Side-chain changes in a nanobody designed against a fungal protein disulfide-isomerase

The site on this Aspergillaceae protein disulfide-isomerase posed a mixed chemical problem. Leucine, valine and phenylalanine side chains lay among charged residues and exposed backbone, so a binder had to cover nonpolar surface while accommodating the polar groups around it. All structures and binding effects reported here were computed, with outcomes taken from the scoring of predicted interfaces, and none was measured.

The target sequence, possibly a single domain of the enzyme, was: MLAPKFEAAAAELKNDKIPLVKVDCTREGRLCDDFDIRAYPTLKVFRGLESHEPYDGSQQTESIISYMIDESISTGAGALYYQSYD

The starting nanobody was: QVQLQESGGGLVQAGGSLRLSCAASGSNIRVLIMGWYRQAPGKEREFVATITENGGTDYADSVKGRFTISRDNAKNTVYLQMNSLKPEDTAVYYCAVLAVDADDDEYLSFYWGQGTQVTVSS

Predicted starting complex, target first:
Amino acid sequence: MLAPKFEAAAAELKNDKIPLVKVDCTREGRLCDDFDIRAYPTLKVFRGLESHEPYDGSQQTESIISYMIDESISTGAGALYYQSYD
Amino acid sequence: QVQLQESGGGLVQAGGSLRLSCAASGSNIRVLIMGWYRQAPGKEREFVATITENGGTDYADSVKGRFTISRDNAKNTVYLQMNSLKPEDTAVYYCAVLAVDADDDEYLSFYWGQGTQVTVSS
Repeated sequence: MLAPKFEAAAAELKNDKIPLVKVDCTREGRLCDDFDIRAYPTLKVFRGLESHEPYDGSQQTESIISYMIDESISTGAGALYYQSYD
Repeated sequence: QVQLQESGGGLVQAGGSLRLSCAASGSNIRVLIMGWYRQAPGKEREFVATITENGGTDYADSVKGRFTISRDNAKNTVYLQMNSLKPEDTAVYYCAVLAVDADDDEYLSFYWGQGTQVTVSS
């Protein structure tokens, strides 16, 4: 249920150039292992190669949008949605 | 597919400077995050610096004040200006890039450079 809400937030924030993107851990397994991703889905806020923190807000589209606007203004942050199919 | 071309490494005396470059090329890409890691012989890979698309930067404590990261978004190129170099900065420096397809920006891909050697002699 989080995936459609994240996708809607990503579409809304595209014009603001705030990156909300997915990571497919079945294809990027080494990346996901290096960042210690143990559960799916996992939503993190990132500010660079080494700065990523759990998203702690409500998992509703509007809450994701509001949070990421505030974080992007202050830090230039984006969001990563880690997933694994199968 | 993104290809990375690193340059600027070499041998330099302590106190000297080098500037590393890494150009990311590929059709129709948007580069979100660029940065550098380094690995010295017998040590684990170490984060050095990162820069976001909007220009936000972060540095490892060991290089703060000496290294400056920058990027040219039009060229998808990241630079690392390394000043006041010390022997302990000796390592292979790897460019790292997180990018999406500009037309299908749903999924992130991670790319590594081949590495460029930096050697700082005392």

Residues were numbered sequentially along each chain, without an antibody numbering scheme. All changes were made in the binder, and each variant was compared with the parent, the best design up to that point.

Variant 1 carried E106->Q in CDR3. The glutamate had formed a salt bridge and a backbone hydrogen bond with target K22, while lying near the like charge of target E7. The score did not distinguish the variant from the parent, which was retained. Glutamine kept only the backbone bond, and relief of repulsion may have offset the lost salt bridge.

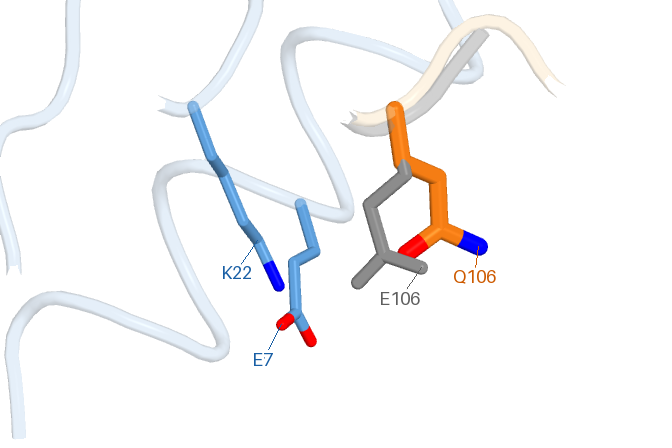
E106->Q near target E7 and K22, with the old side chain in gray, the new one in orange and target residues in blue. Only one of the repeated predictions is pictured each time, with dashes for its possible hydrogen bonds; only those that persist from model to model count as bonds in the text.

Variant 2 introduced G56->N in CDR2, where glycine had made no steady target contact. It was superior by the score and became the parent. Asparagine packed against target T75 and hydrogen-bonded to its backbone, so the gain probably came from a short amide reaching a previously unused polar group.

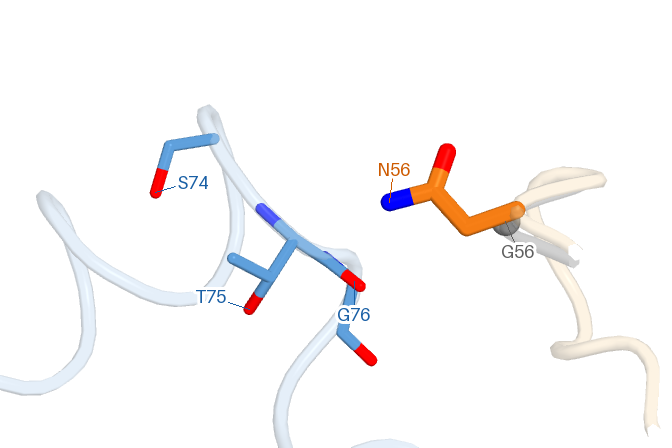
G56->N beside target S74, T75 and G76.

Variant 3 combined I33->V in CDR1 with T52->V in CDR2. I33 had rested on target F46, G48 and L49, whereas T52 had only grazed target R47 and G76. The pair proved superior, and both changes were carried forward. V33 preserved the isoleucine's contacts and V52 settled against target G76. Replacing a hydroxyl with a methyl may have suited that spot, although neither change was tested alone.

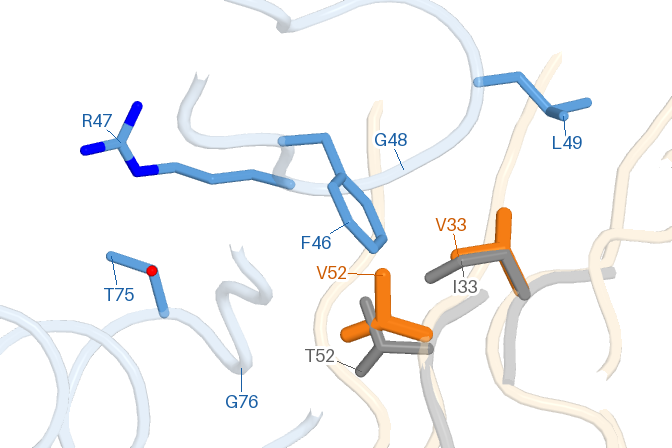
I33->V and T52->V with target F46, R47, G48, L49, T75 and G76.

In variant 4, I29->L in CDR1 accompanied F110->E in CDR3. I29 had no steady contact, while F110 lay against target R30 and L31 and hydrogen-bonded through its backbone to target E28. The result was comparable to the parent, which stayed. L29 also lacked steady contact. E110 lost the packing on target R30 and added a hydrogen bond to the target L31 backbone, a gain perhaps cancelled by the nearby negative charge of target D34.

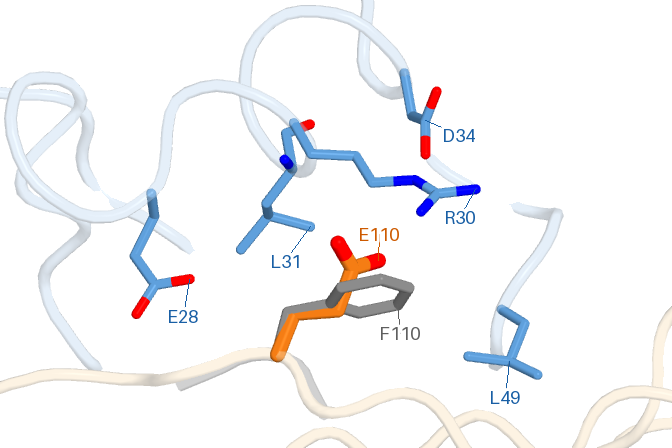
F110->E with target E28, R30, L31, D34 and L49.

Variant 5 paired L98->H with E106->Q, both in CDR3. The leucine had contacted target L49, and the glutamate had been salt-bridged to target K22. By the score, this variant was inferior. Histidine still touched L49, but glutamine again gave up the salt bridge. Since E106->Q had been neutral in the starting design, a polar ring against the target's leucine was a plausible cost, alone or in combination.

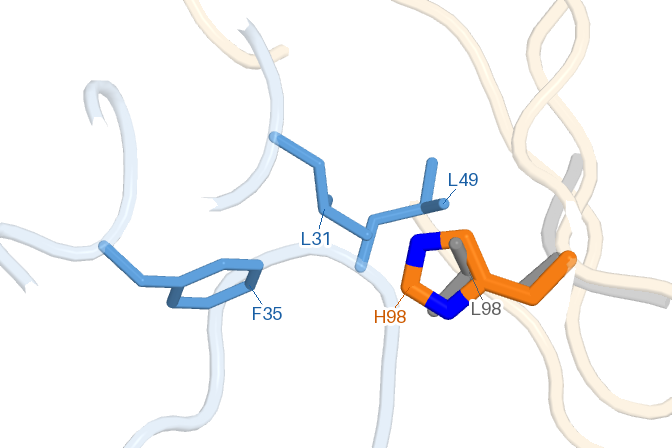
L98->H beside target L31, F35 and L49.

Variant 6 contained M34->I in CDR1 and Y107->K in CDR3. The methionine had scarcely reached target L49, whereas the tyrosine had stretched across target K22, V23 and D24. The variant was far inferior, and no reliable binding arrangement was predicted. Losing a broad ring and placing a positive charge near target K22 could have been responsible, as could altered packing within the nanobody at position 34.

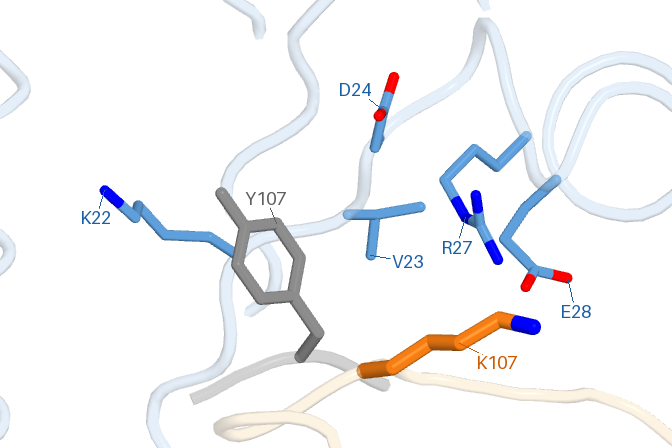
Y107->K with target K22, V23, D24, R27 and E28.

Variant 7 made the single change G35->V, at a CDR1 glycine in marginal contact with target L49. The score placed it far below the parent. Valine packed against that leucine, but binder V33 and F47 lost their contacts with it. The branched side chain probably took up space that L49 needed in order to sit among its other partners.

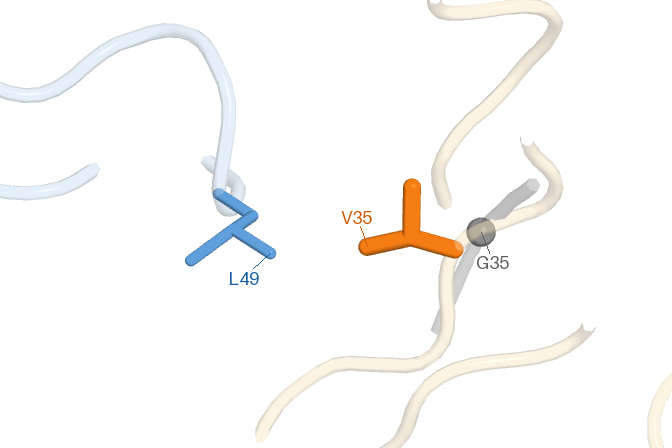
G35->V next to target L49.

Variant 8 brought together L98->H and F110->E, replacing residues that had contacted target L49 and target R30 and L31, respectively. It was about equivalent to the parent and was not adopted. H98 remained on L49, and E110 touched L31, close to target D34, without the backbone bond to target E28. Histidine was thus tolerated in this pairing, and the contacts did not explain the difference from variant 5.

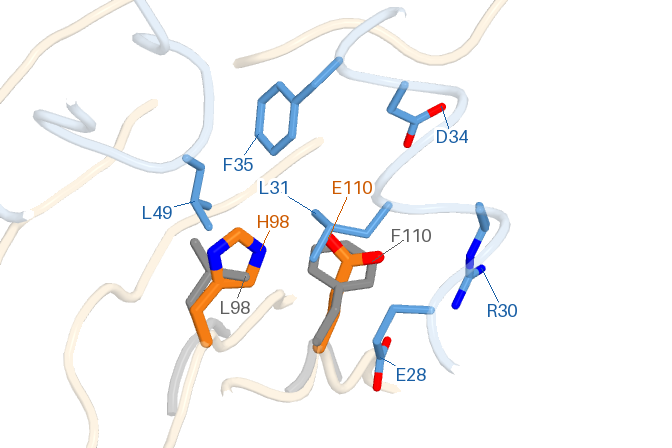
F110->E and L98->H with target E28, R30, L31, D34, F35 and L49.

Variant 9 combined D58->F in CDR2 with L98->S. The aspartate had just brushed target E50, and the leucine had lain against target L49. This design was markedly inferior, and the model could not place it on the target with confidence. Serine may have been too small to cover L49 as leucine and histidine had, although the new aromatic ring at 58 could also have been the cause.

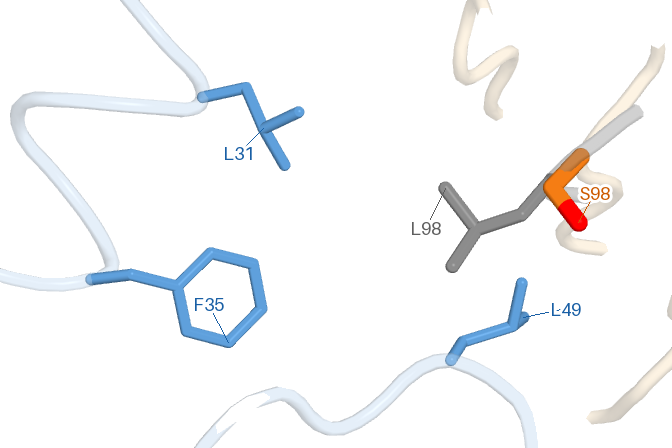
L98->S near target L31, F35 and L49.

Variant 10 tested L108->Y in CDR3. The leucine had nestled among target V21, L31 and L80, with a backbone hydrogen bond to target K22. The change alone made the design far inferior by the score and left no dependable predicted complex. A larger, rigid ring bearing a hydroxyl presumably fitted this aliphatic patch less well.

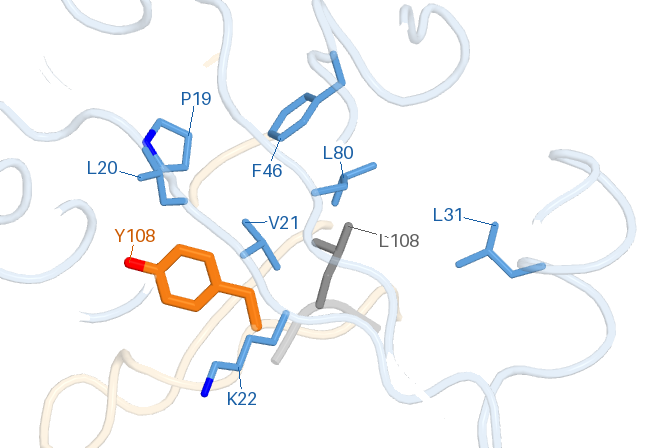
L108->Y with target P19, L20, V21, K22, L31, F46 and L80.

Variant 11 lengthened a CDR2 amide through N56->Q. In this parent, the asparagine touched target T75 and hydrogen-bonded to the backbone of target S74. The score was essentially unchanged, and asparagine was kept. Glutamine maintained the T75 packing without the hydrogen bond, suggesting that covering T75 mattered more than that particular bond.

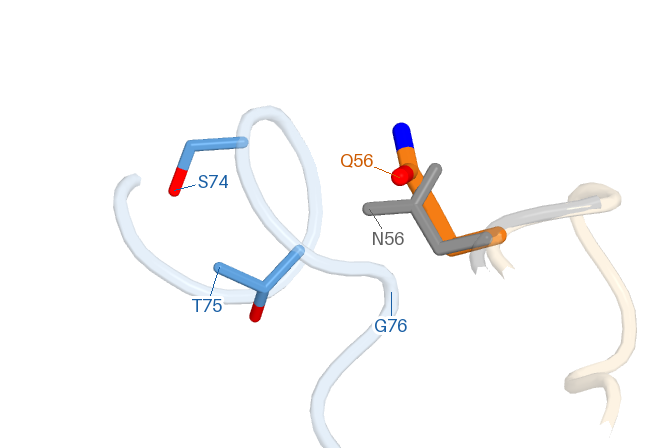
N56->Q beside target S74, T75 and G76.

Variant 12 joined N54->K in CDR2 to L108->Y. N54 had only skimmed target S72, I73, T75 and G76, while L108 had occupied the patch at target V21, L31 and L80. The combination was inferior to the parent. K54 hydrogen-bonded to target S72 and packed on G76. Y108 contacted target V21, V23 and L80 but not L31, and the salt bridge from binder R45 to target D34 disappeared. The lysine may have softened the tyrosine's penalty without removing it.

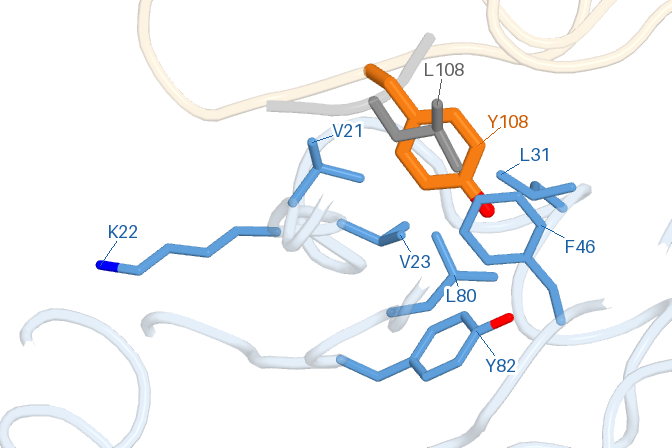
L108->Y with target V21, K22, V23, L31, F46, L80 and Y82.

Variant 13 carried N56->S and Y107->L, replacing the amide at target S74 and T75 and the ring over target K22, V23 and D24. It emerged as greatly inferior. Both smaller side chains made only glancing contact, and the salt bridges from binder R45 to target D34 and binder D105 to target K14 were lost. Reduced coverage at two separate places probably loosened the interface, though their shares could not be separated.

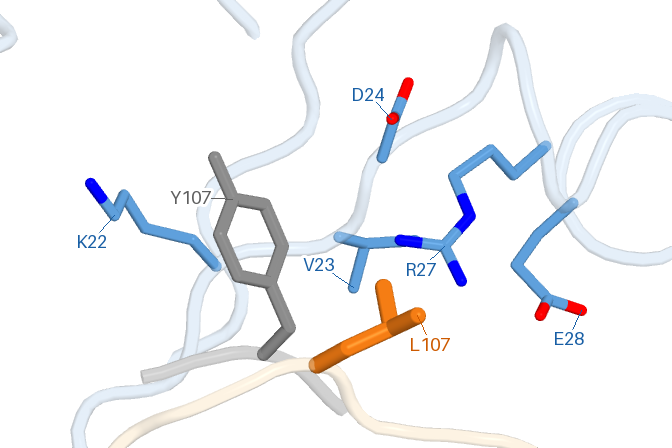
Y107->L with target K22, V23, D24, R27 and E28.

Variant 14 introduced T50->V in CDR2. The threonine had packed on target G48 and L49 and hydrogen-bonded to the L49 backbone. By the score, the variant was far inferior. Valine touched L49 but lost both the G48 contact and the hydrogen bond. Because the two side chains are similar in shape, the likely cause was the missing hydroxyl, which left a target backbone group without its partner.

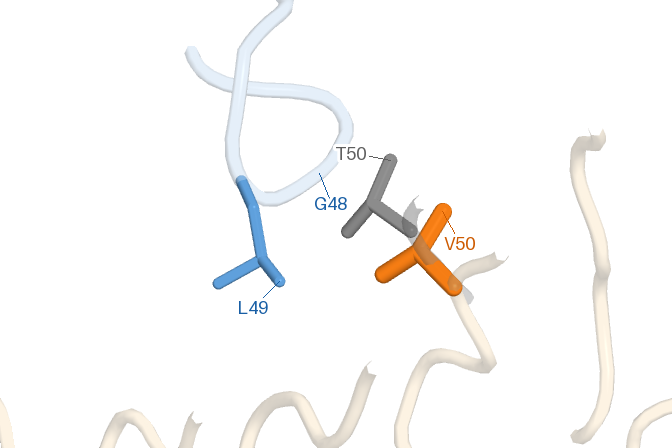
T50->V against target G48 and L49.

Variant 15 paired V31->P in CDR1 with F110->E. V31 had no steady target contact, and F110 had met target E28, R30 and L31. This variant was superior and replaced the parent. E110 kept those contacts and hydrogen-bonded to the target L31 backbone, despite lying near target D34, and binder L98 gained packing on target F35. Proline made no steady contact but may have stiffened CDR1. F110->E had brought no gain in its earlier pairings, which hinted at a role for proline, but neither change was isolated.

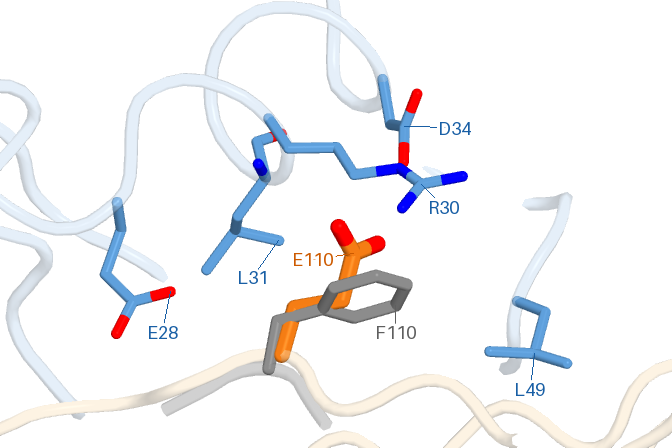
F110->E among target E28, R30, L31, D34 and L49.

Variant 16 combined N56->A with Y107->F. The asparagine had packed on and hydrogen-bonded to target T75, and the tyrosine had covered target K22, V23 and D24. The score ranked it inferior, so the parent stood. Alanine hardly reached T75, while phenylalanine retained K22 and D24 and exchanged V23 for target Q83. Lost coverage of T75 would agree with the other results at position 56, but the tyrosine's hydroxyl may also have mattered.

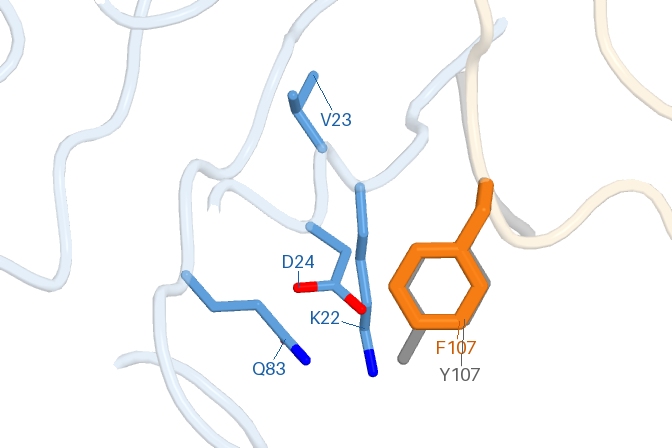
Y107->F with target K22, V23, D24 and Q83.

Variant 15 was the best design overall. It carried V31->P, I33->V, T52->V, G56->N and F110->E, had a confidently predicted interface, and was far superior to the starting nanobody by the score.

Its sequence was: QVQLQESGGGLVQAGGSLRLSCAASGSNIRPLVMGWYRQAPGKEREFVATIVENGNTDYADSVKGRFTISRDNAKNTVYLQMNSLKPEDTAVYYCAVLAVDADDDEYLSEYWGQGTQVTVSS

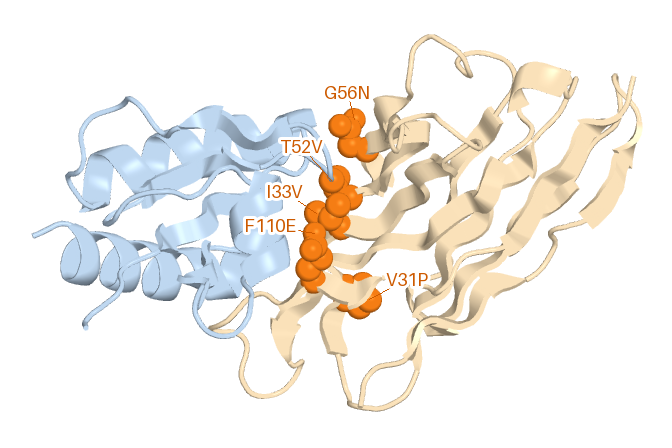
The final complex, with the target in pale blue, the binder in pale orange and side chains that differ from the start as orange spheres.

Overall, the predictions favored a binder that enclosed target L49 without crowding it, using nonpolar V33 and L98, a hydroxyl at 50 for the target backbone, and glycine at 35. In CDR3 they favored leucine at 108 for target V21, L31 and L80, and tyrosine at 107 along target K22 to D24. An amide at binder position 56, long enough to cover target T75, was preferred to glycine. Binder V52, P31 and E110 were supported only as members of pairs. The salt bridges from binder R45 and D105 to target D34 and K14 were present in the best design, whereas the charge at 106 appeared dispensable when removed alone. The predictions argued against valine at binder position 35 or 50 and tyrosine at 108 and, less certainly because other changes accompanied them, against serine at 98, very small residues at 56 and nonaromatic residues at 107.